Swapping side chains in a nanobody against dihydropteroate synthase

The target was dihydropteroate synthase from Nonomuraea, possibly just one domain of it: MSPALVTPGAPWEPDWVQAHTPSEAARLSAEGRTALVRLPGQLDAALAAASVFRWHGATIFVTEHTDQVGLAVEMTDCLAGRRPPALTRRGLA

The starting nanobody, numbered sequentially like the target, was: DVQLQESGGGLVQAGGSLRLSCAASGSISSLYSIGWWRQAPGKEREFVARIRRDGSTLLADSVKGRFTISIDSAENTLALQMNRLKPEDTAVYYCFALGRLRYWGQGTQVTVSS

Here is the predicted structure of the unmutated complex.
């Protein structure tokens, strides 16, 4: 599912569900639900969280850093663009 | 970049119908969603309907059964068919597109008289 970025304070579509952890994002994604994550305000932390949450299936990213986070999400999708094998996930852990 | 232009708003009597159109310039195939929000005077914007890239639709409970959302990908246009209109549907209707950024149209006024 294509990711989307919104700024803080922007309205949410009704079926967006906030995930507070990467595990919750993975669970929501496995259920076919749209996981949303509120990213930290500082850029470094936002980029790290965006990558981890996107890897785990988060779709909606709340951030002021739309350009930089957008790139991080695209990079994560590039790395995961192949069907993810179990060995690839272990390599990331 | 996506630019959005709404059309089709106007004045209609309760029980009537209107069809809103939204012409998009630029690619919409990579977007997360495209759809409609509305804003009545003195209120915050309210979700109306959206289509996701996979073709799935979502409509607000207040408009289910009365409104239909569709997209013509060949013409790069989005439509909202509004039937059995009520005075409560009076609002400025905004086309939106959401992806790496959120894009809004300028809005079109819909007024439903009783």

All structures here were modeled, and every effect on binding is a prediction drawn from them rather than a measurement.

The first variant, G99->K + R100->Y, changed the binder's CDR3 loop. G99 had made a backbone-to-backbone hydrogen bond with target L5, while R100 had hydrogen-bonded to the backbone of target D67, rested against G70 and formed a salt bridge with E74. The pair was expected to lower affinity sharply. K99 only grazed target P3 and A4, and Y100 took over the backbone bond to L5. Binder Y32 also lost target W16, and binder L98 lost V6. Tyrosine cannot replace arginine's charge opposite E74, a plausible cost, though the two swaps could not be judged separately. The starting design remained the template, the best design so far and the basis for the next variant.

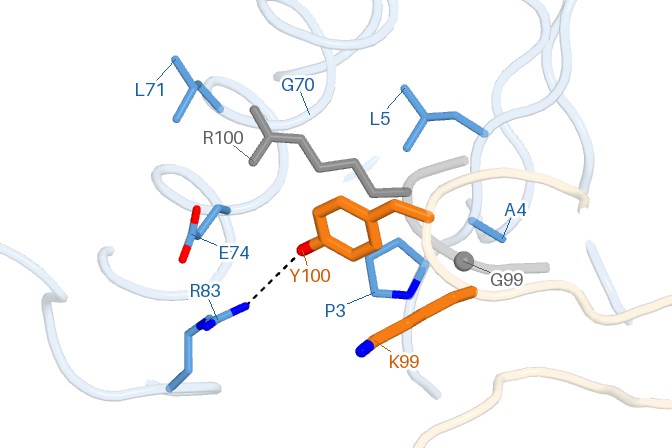
G99->K + R100->Y near target P3, A4, L5, G70 and E74, with old side chains gray, new ones orange and target residues blue. The close-ups each come from a single predicted structure, whose polar contacts are dashed; the text follows the consensus of the predictions, so the two can differ.

Next came R52->Y + R102->M. In CDR2, R52 had hydrogen-bonded to target T34, and in CDR3, R102 had lain against target P11 and bonded to its backbone. These swaps were expected to weaken binding greatly and were dropped. The variant could not be placed reliably on the target, so there were no new contacts to explain the loss.

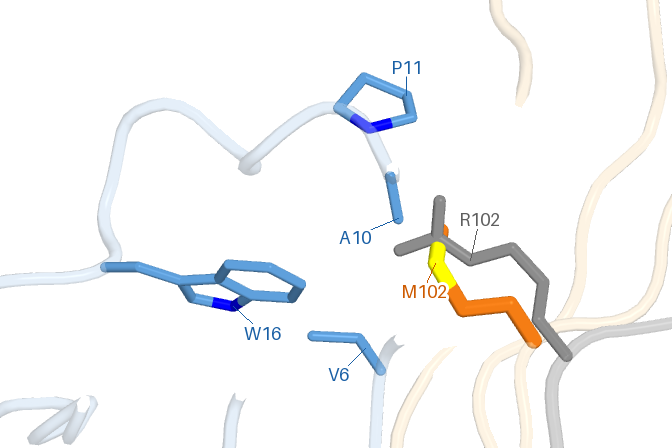
R102->M beside target V6, A10, P11 and W16.

R52->Y + L58->W put two aromatic rings into CDR2, where R52 had bonded to target T34 and L58 had rested on target P14 and D15. The predicted association deteriorated badly, and the template stood. Again no trustworthy complex emerged. Tryptophan may have been too large for the leucine's place, but that was only an inference.

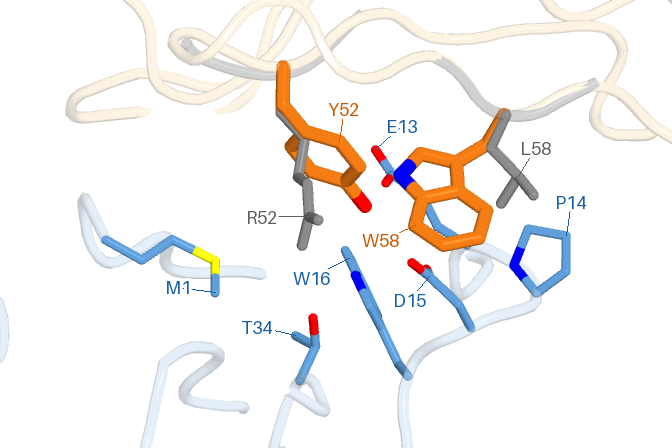
R52->Y + L58->W laid onto the template's pose, near target M1, P14, D15 and T34.

S33->R + G99->S replaced a CDR1 serine that had hydrogen-bonded to target E13, along with the glycine bonded to target L5. The computed call was no real difference, so neither swap was kept. R33 formed a salt bridge with E13 and reached target M1 and T34. S99 brushed P3 and A4 as the backbone bond to L5 passed to binder R100, and binder W37 and F96 gained contact with E13. However, binder Y32 lost target A4 and W16, so gains and losses may have canceled.

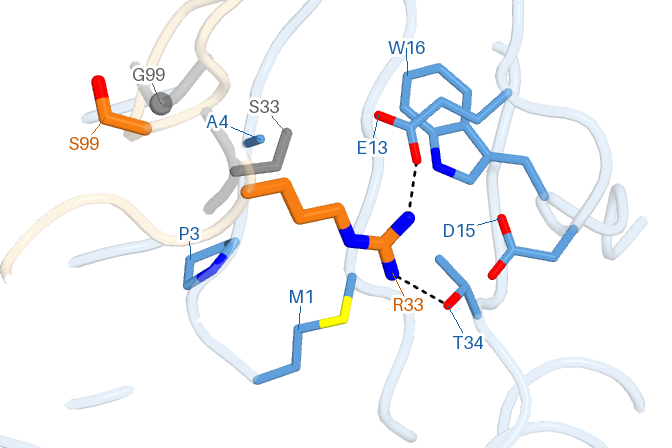
S33->R + G99->S among target M1, P3, A4, E13 and T34.

L98->W + G99->V enlarged adjacent CDR3 residues. L98 had nestled against target A4, V6 and W16, beside the bond from G99 to target L5. The predicted outcome was a large loss of affinity, and the variant was discarded. Its position on the target was too uncertain to interpret, although a snug hydrophobic site for leucine might well lack room for tryptophan.

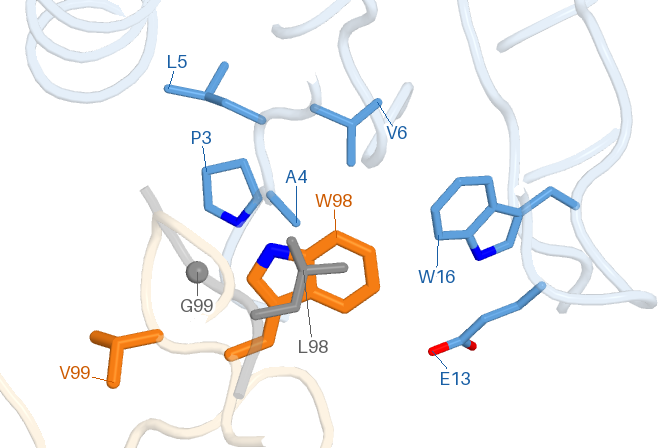
L98->W + G99->V near target A4, L5, V6 and W16.

G99->R + R102->L changed the glycine bonded to target L5 and the arginine bonded to target P11. The modeled affinity rose, and this variant became the template. R99 only skimmed P3 and A4, while L102 lay loosely by target L5, V6, A10 and P11. Binder R100 picked up the backbone bond to L5, L101 met target T66 and F96 met target E13, although Y32 lost A4 and W16. Leucine may suit that nonpolar stretch of the target, and the loop may have settled more favorably, but neither swap could claim the gain alone.

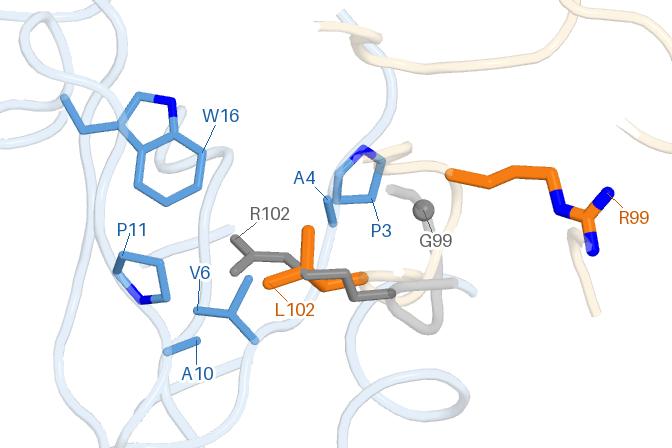
G99->R + R102->L beside target P3, A4, V6, A10 and P11.

R50->D + L58->F returned to CDR2. R50 had lain along target E13 and formed salt bridges with both E13 and D15, and L58 had covered target P14 and D15. The pair was expected to reduce affinity severely and was not retained. No dependable binding geometry was found. Aspartate would put a negative charge opposite two acidic side chains, making repulsion a likely contributor.

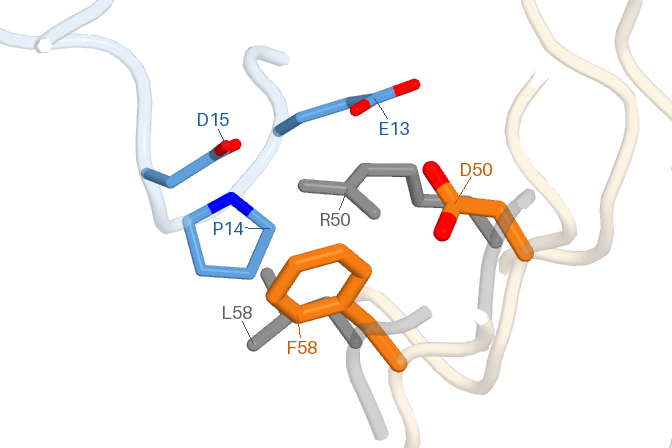
R50->D + L58->F facing target E13, P14 and D15.

R50->S + F96->Y altered the same salt-bridging arginine and a CDR3 phenylalanine that had leaned on target E13. This was expected to weaken binding, and the template was unchanged. S50 scarcely reached E13, and binder R52 lost its bond to target T34. Y96 kept its contact with E13 and added a hydrogen bond, which apparently could not make up for the missing salt bridges.

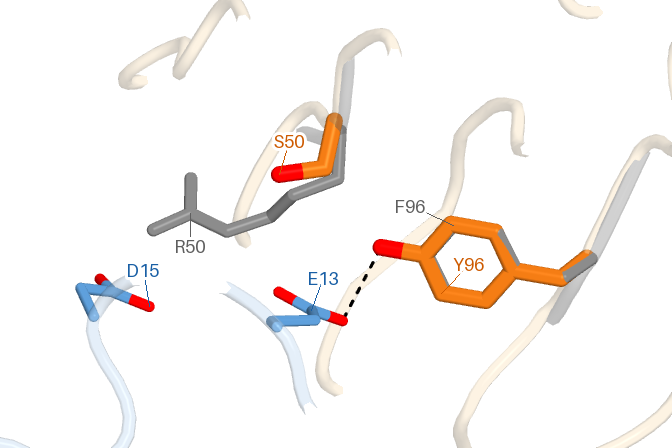
R50->S + F96->Y next to target E13 and D15.

R99->L was a single swap of a residue that had only brushed target P3 and A4. With it, the modeled association improved, and L99 joined R99's former partner swap, L102, in the new template. The leucine touched P3 and A4 just as lightly. Elsewhere, binder Y32 regained its contact and hydrogen bond with target W16 and rested against T59, while R100 lost its bond to the D67 backbone. The benefit therefore seemed indirect, perhaps arising from how the loops sat once a long, charged side chain was gone.

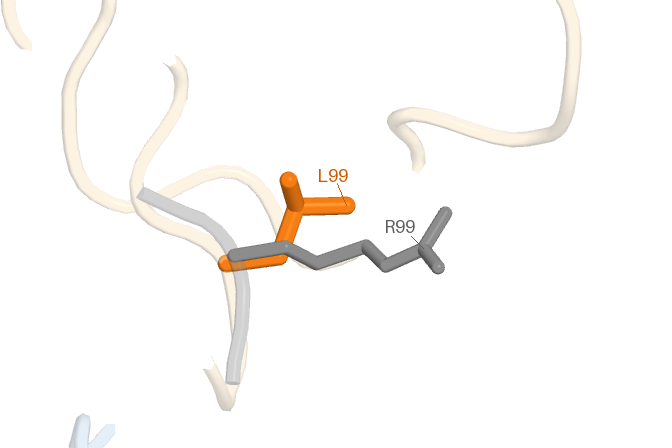
R99->L, with no target residue close enough to be drawn.

S30->N + L31->I changed two CDR1 residues that had no lasting contact with the target. The predicted call was about the same, and the template kept S30 and L31. Neither replacement engaged the target steadily either, as would be expected of mild changes outside the contact surface.

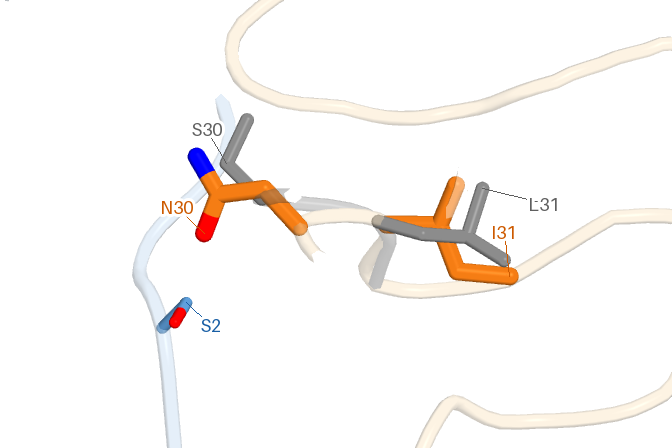
S30->N + L31->I near target S2.

R50->Y changed only the arginine that paired with target E13 and D15. The prediction was a steep loss of affinity, so R50 stayed. Y50 still lay against both acidic residues and even hydrogen-bonded to D15, but the salt bridges were gone. Binder R52 also lost target T34, and L58 lost D15. Together with the aspartate and serine variants, this suggested that the site needed positive charge, and that filling the space was not enough.

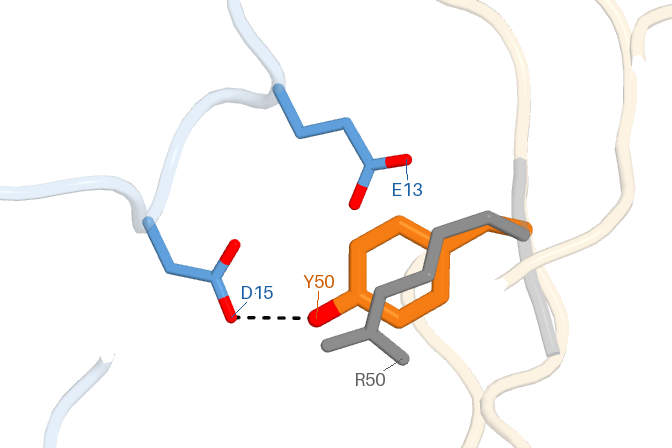
R50->Y opposite target E13 and D15.

L58->F + L102->K replaced the leucine on target P14 and D15 and the leucine lying lightly by target L5, V6 and A10. The computed affinity fell a long way, and both leucines were kept. F58 touched the same residues as before, whereas K102 only grazed target P11. A charge may have been unwelcome by that nonpolar patch, yet the starting design had held arginine there. Every variant with a ring at 58 had also fared badly, so the blame could not be assigned.

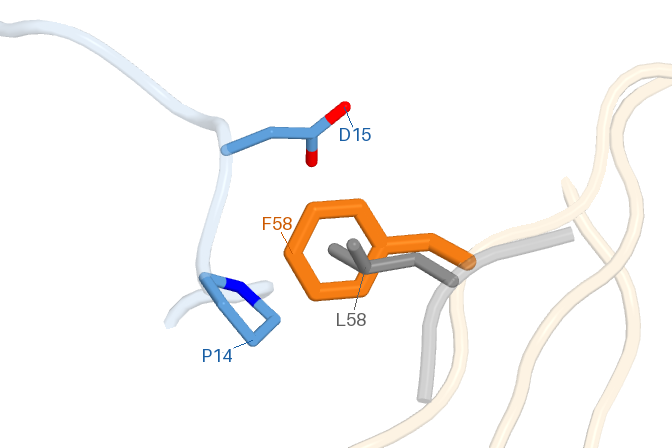
L58->F against target P14 and D15.

S33->G + F96->D changed two binder residues that met target E13, the serine through a hydrogen bond and the phenylalanine through its ring. The pair was expected to cost a great deal of affinity and was set aside. Neither new residue held a steady contact. Binder F47 gained E13, but Y32 stopped resting on target W16 and lost a bond to T34. Stripping partners from E13 while adding a like charge nearby probably explained the result.

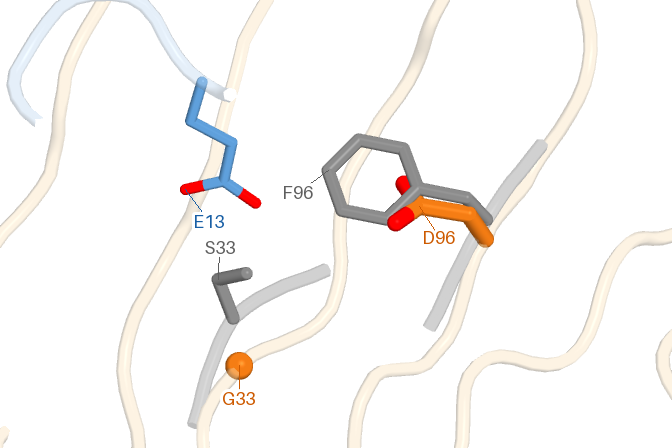
S33->G + F96->D around target E13.

Y32->N + R52->Y followed. In CDR1, Y32 had spread over target M1, W16, T59 and I60 and hydrogen-bonded to W16 and T34, and R52 had also bonded to T34. The swaps were expected to leave binding about as it was, and they were not carried forward. N32 shifted to target M1 and S2, bonding to the S2 backbone, while Y52 touched M1 and kept a bond to T34. These contacts may have compensated for those lost. Tyrosine at 52 was thus tolerated in this setting, which cautioned against blaming it alone for the earlier losses.

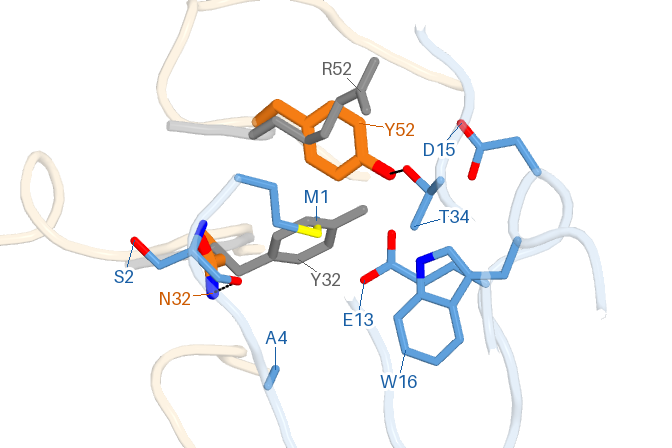
Y32->N + R52->Y near target M1, S2, W16 and T34.

Y32->N + L99->T replaced that same broadly contacting tyrosine and the leucine that skimmed target P3 and A4. The predicted association improved, making this the template. N32 again lay against M1 and S2 and bonded to the S2 backbone, and T99 remained at the edge of P3 and A4. A small polar side chain may fit the target's first residues well, but asparagine was never tried alone, so the gain belonged to the pair.

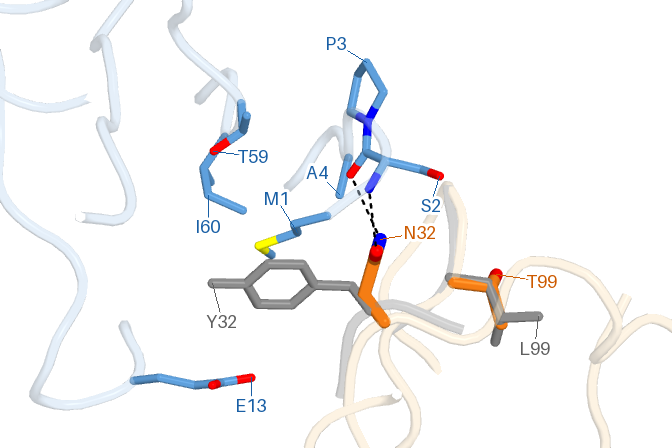
Y32->N + L99->T near target M1, S2, P3 and A4.

L98->Y changed the CDR3 leucine seated against target A4 and W16. The computed call was much worse, and L98 was retained. Y98 kept W16 but lost A4, and binder N32 lost both its contact with M1 and its bond to S2. The larger ring probably fitted poorly and disturbed the neighboring loop, consistent with the earlier tryptophan variant.

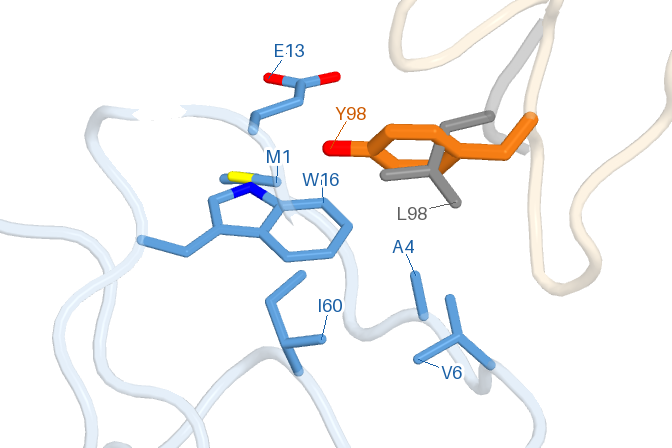
L98->Y among target M1, A4, V6 and W16.

The best design overall carried Y32->N + G99->T + R102->L. It was predicted to bind far better than the start, with a confidently modeled interface. Its sequence was: DVQLQESGGGLVQAGGSLRLSCAASGSISSLNSIGWWRQAPGKEREFVARIRRDGSTLLADSVKGRFTISIDSAENTLALQMNRLKPEDTAVYYCFALTRLLYWGQGTQVTVSS

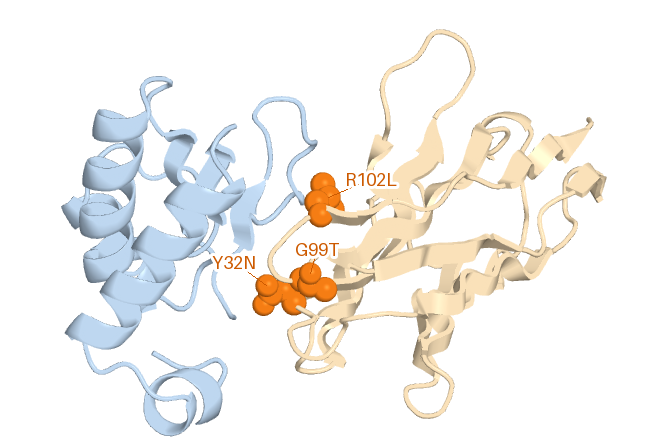
The final complex, with the target pale blue, the binder pale orange and side chains that differ from the start as orange spheres.

The predictions favored a binder that met the target's acidic E13 and D15 with positive charge, above all from R50, supported by R52 at D15 and T34 and by S33 and F96 at E13. They favored a compact hydrophobic L98 against target A4 and W16. With less direct evidence, they favored L58 on target P14 and D15, and R100 pairing with target E74 while its backbone bonded to L5. Binder L101 against target L5 and T66, and framework W37, F47 and W104 along target P11, W12 and P14, completed the surface but were never varied.

At the edges, the predictions favored a small polar N32 by target M1 and S2 together with an uncharged T99, and leucine at 102, though each arrived as part of a pair. They argued against losing the charge at 50 or putting a large ring at 98 and, more tentatively, against rings at 58, an acid at 96 or lysine at 102.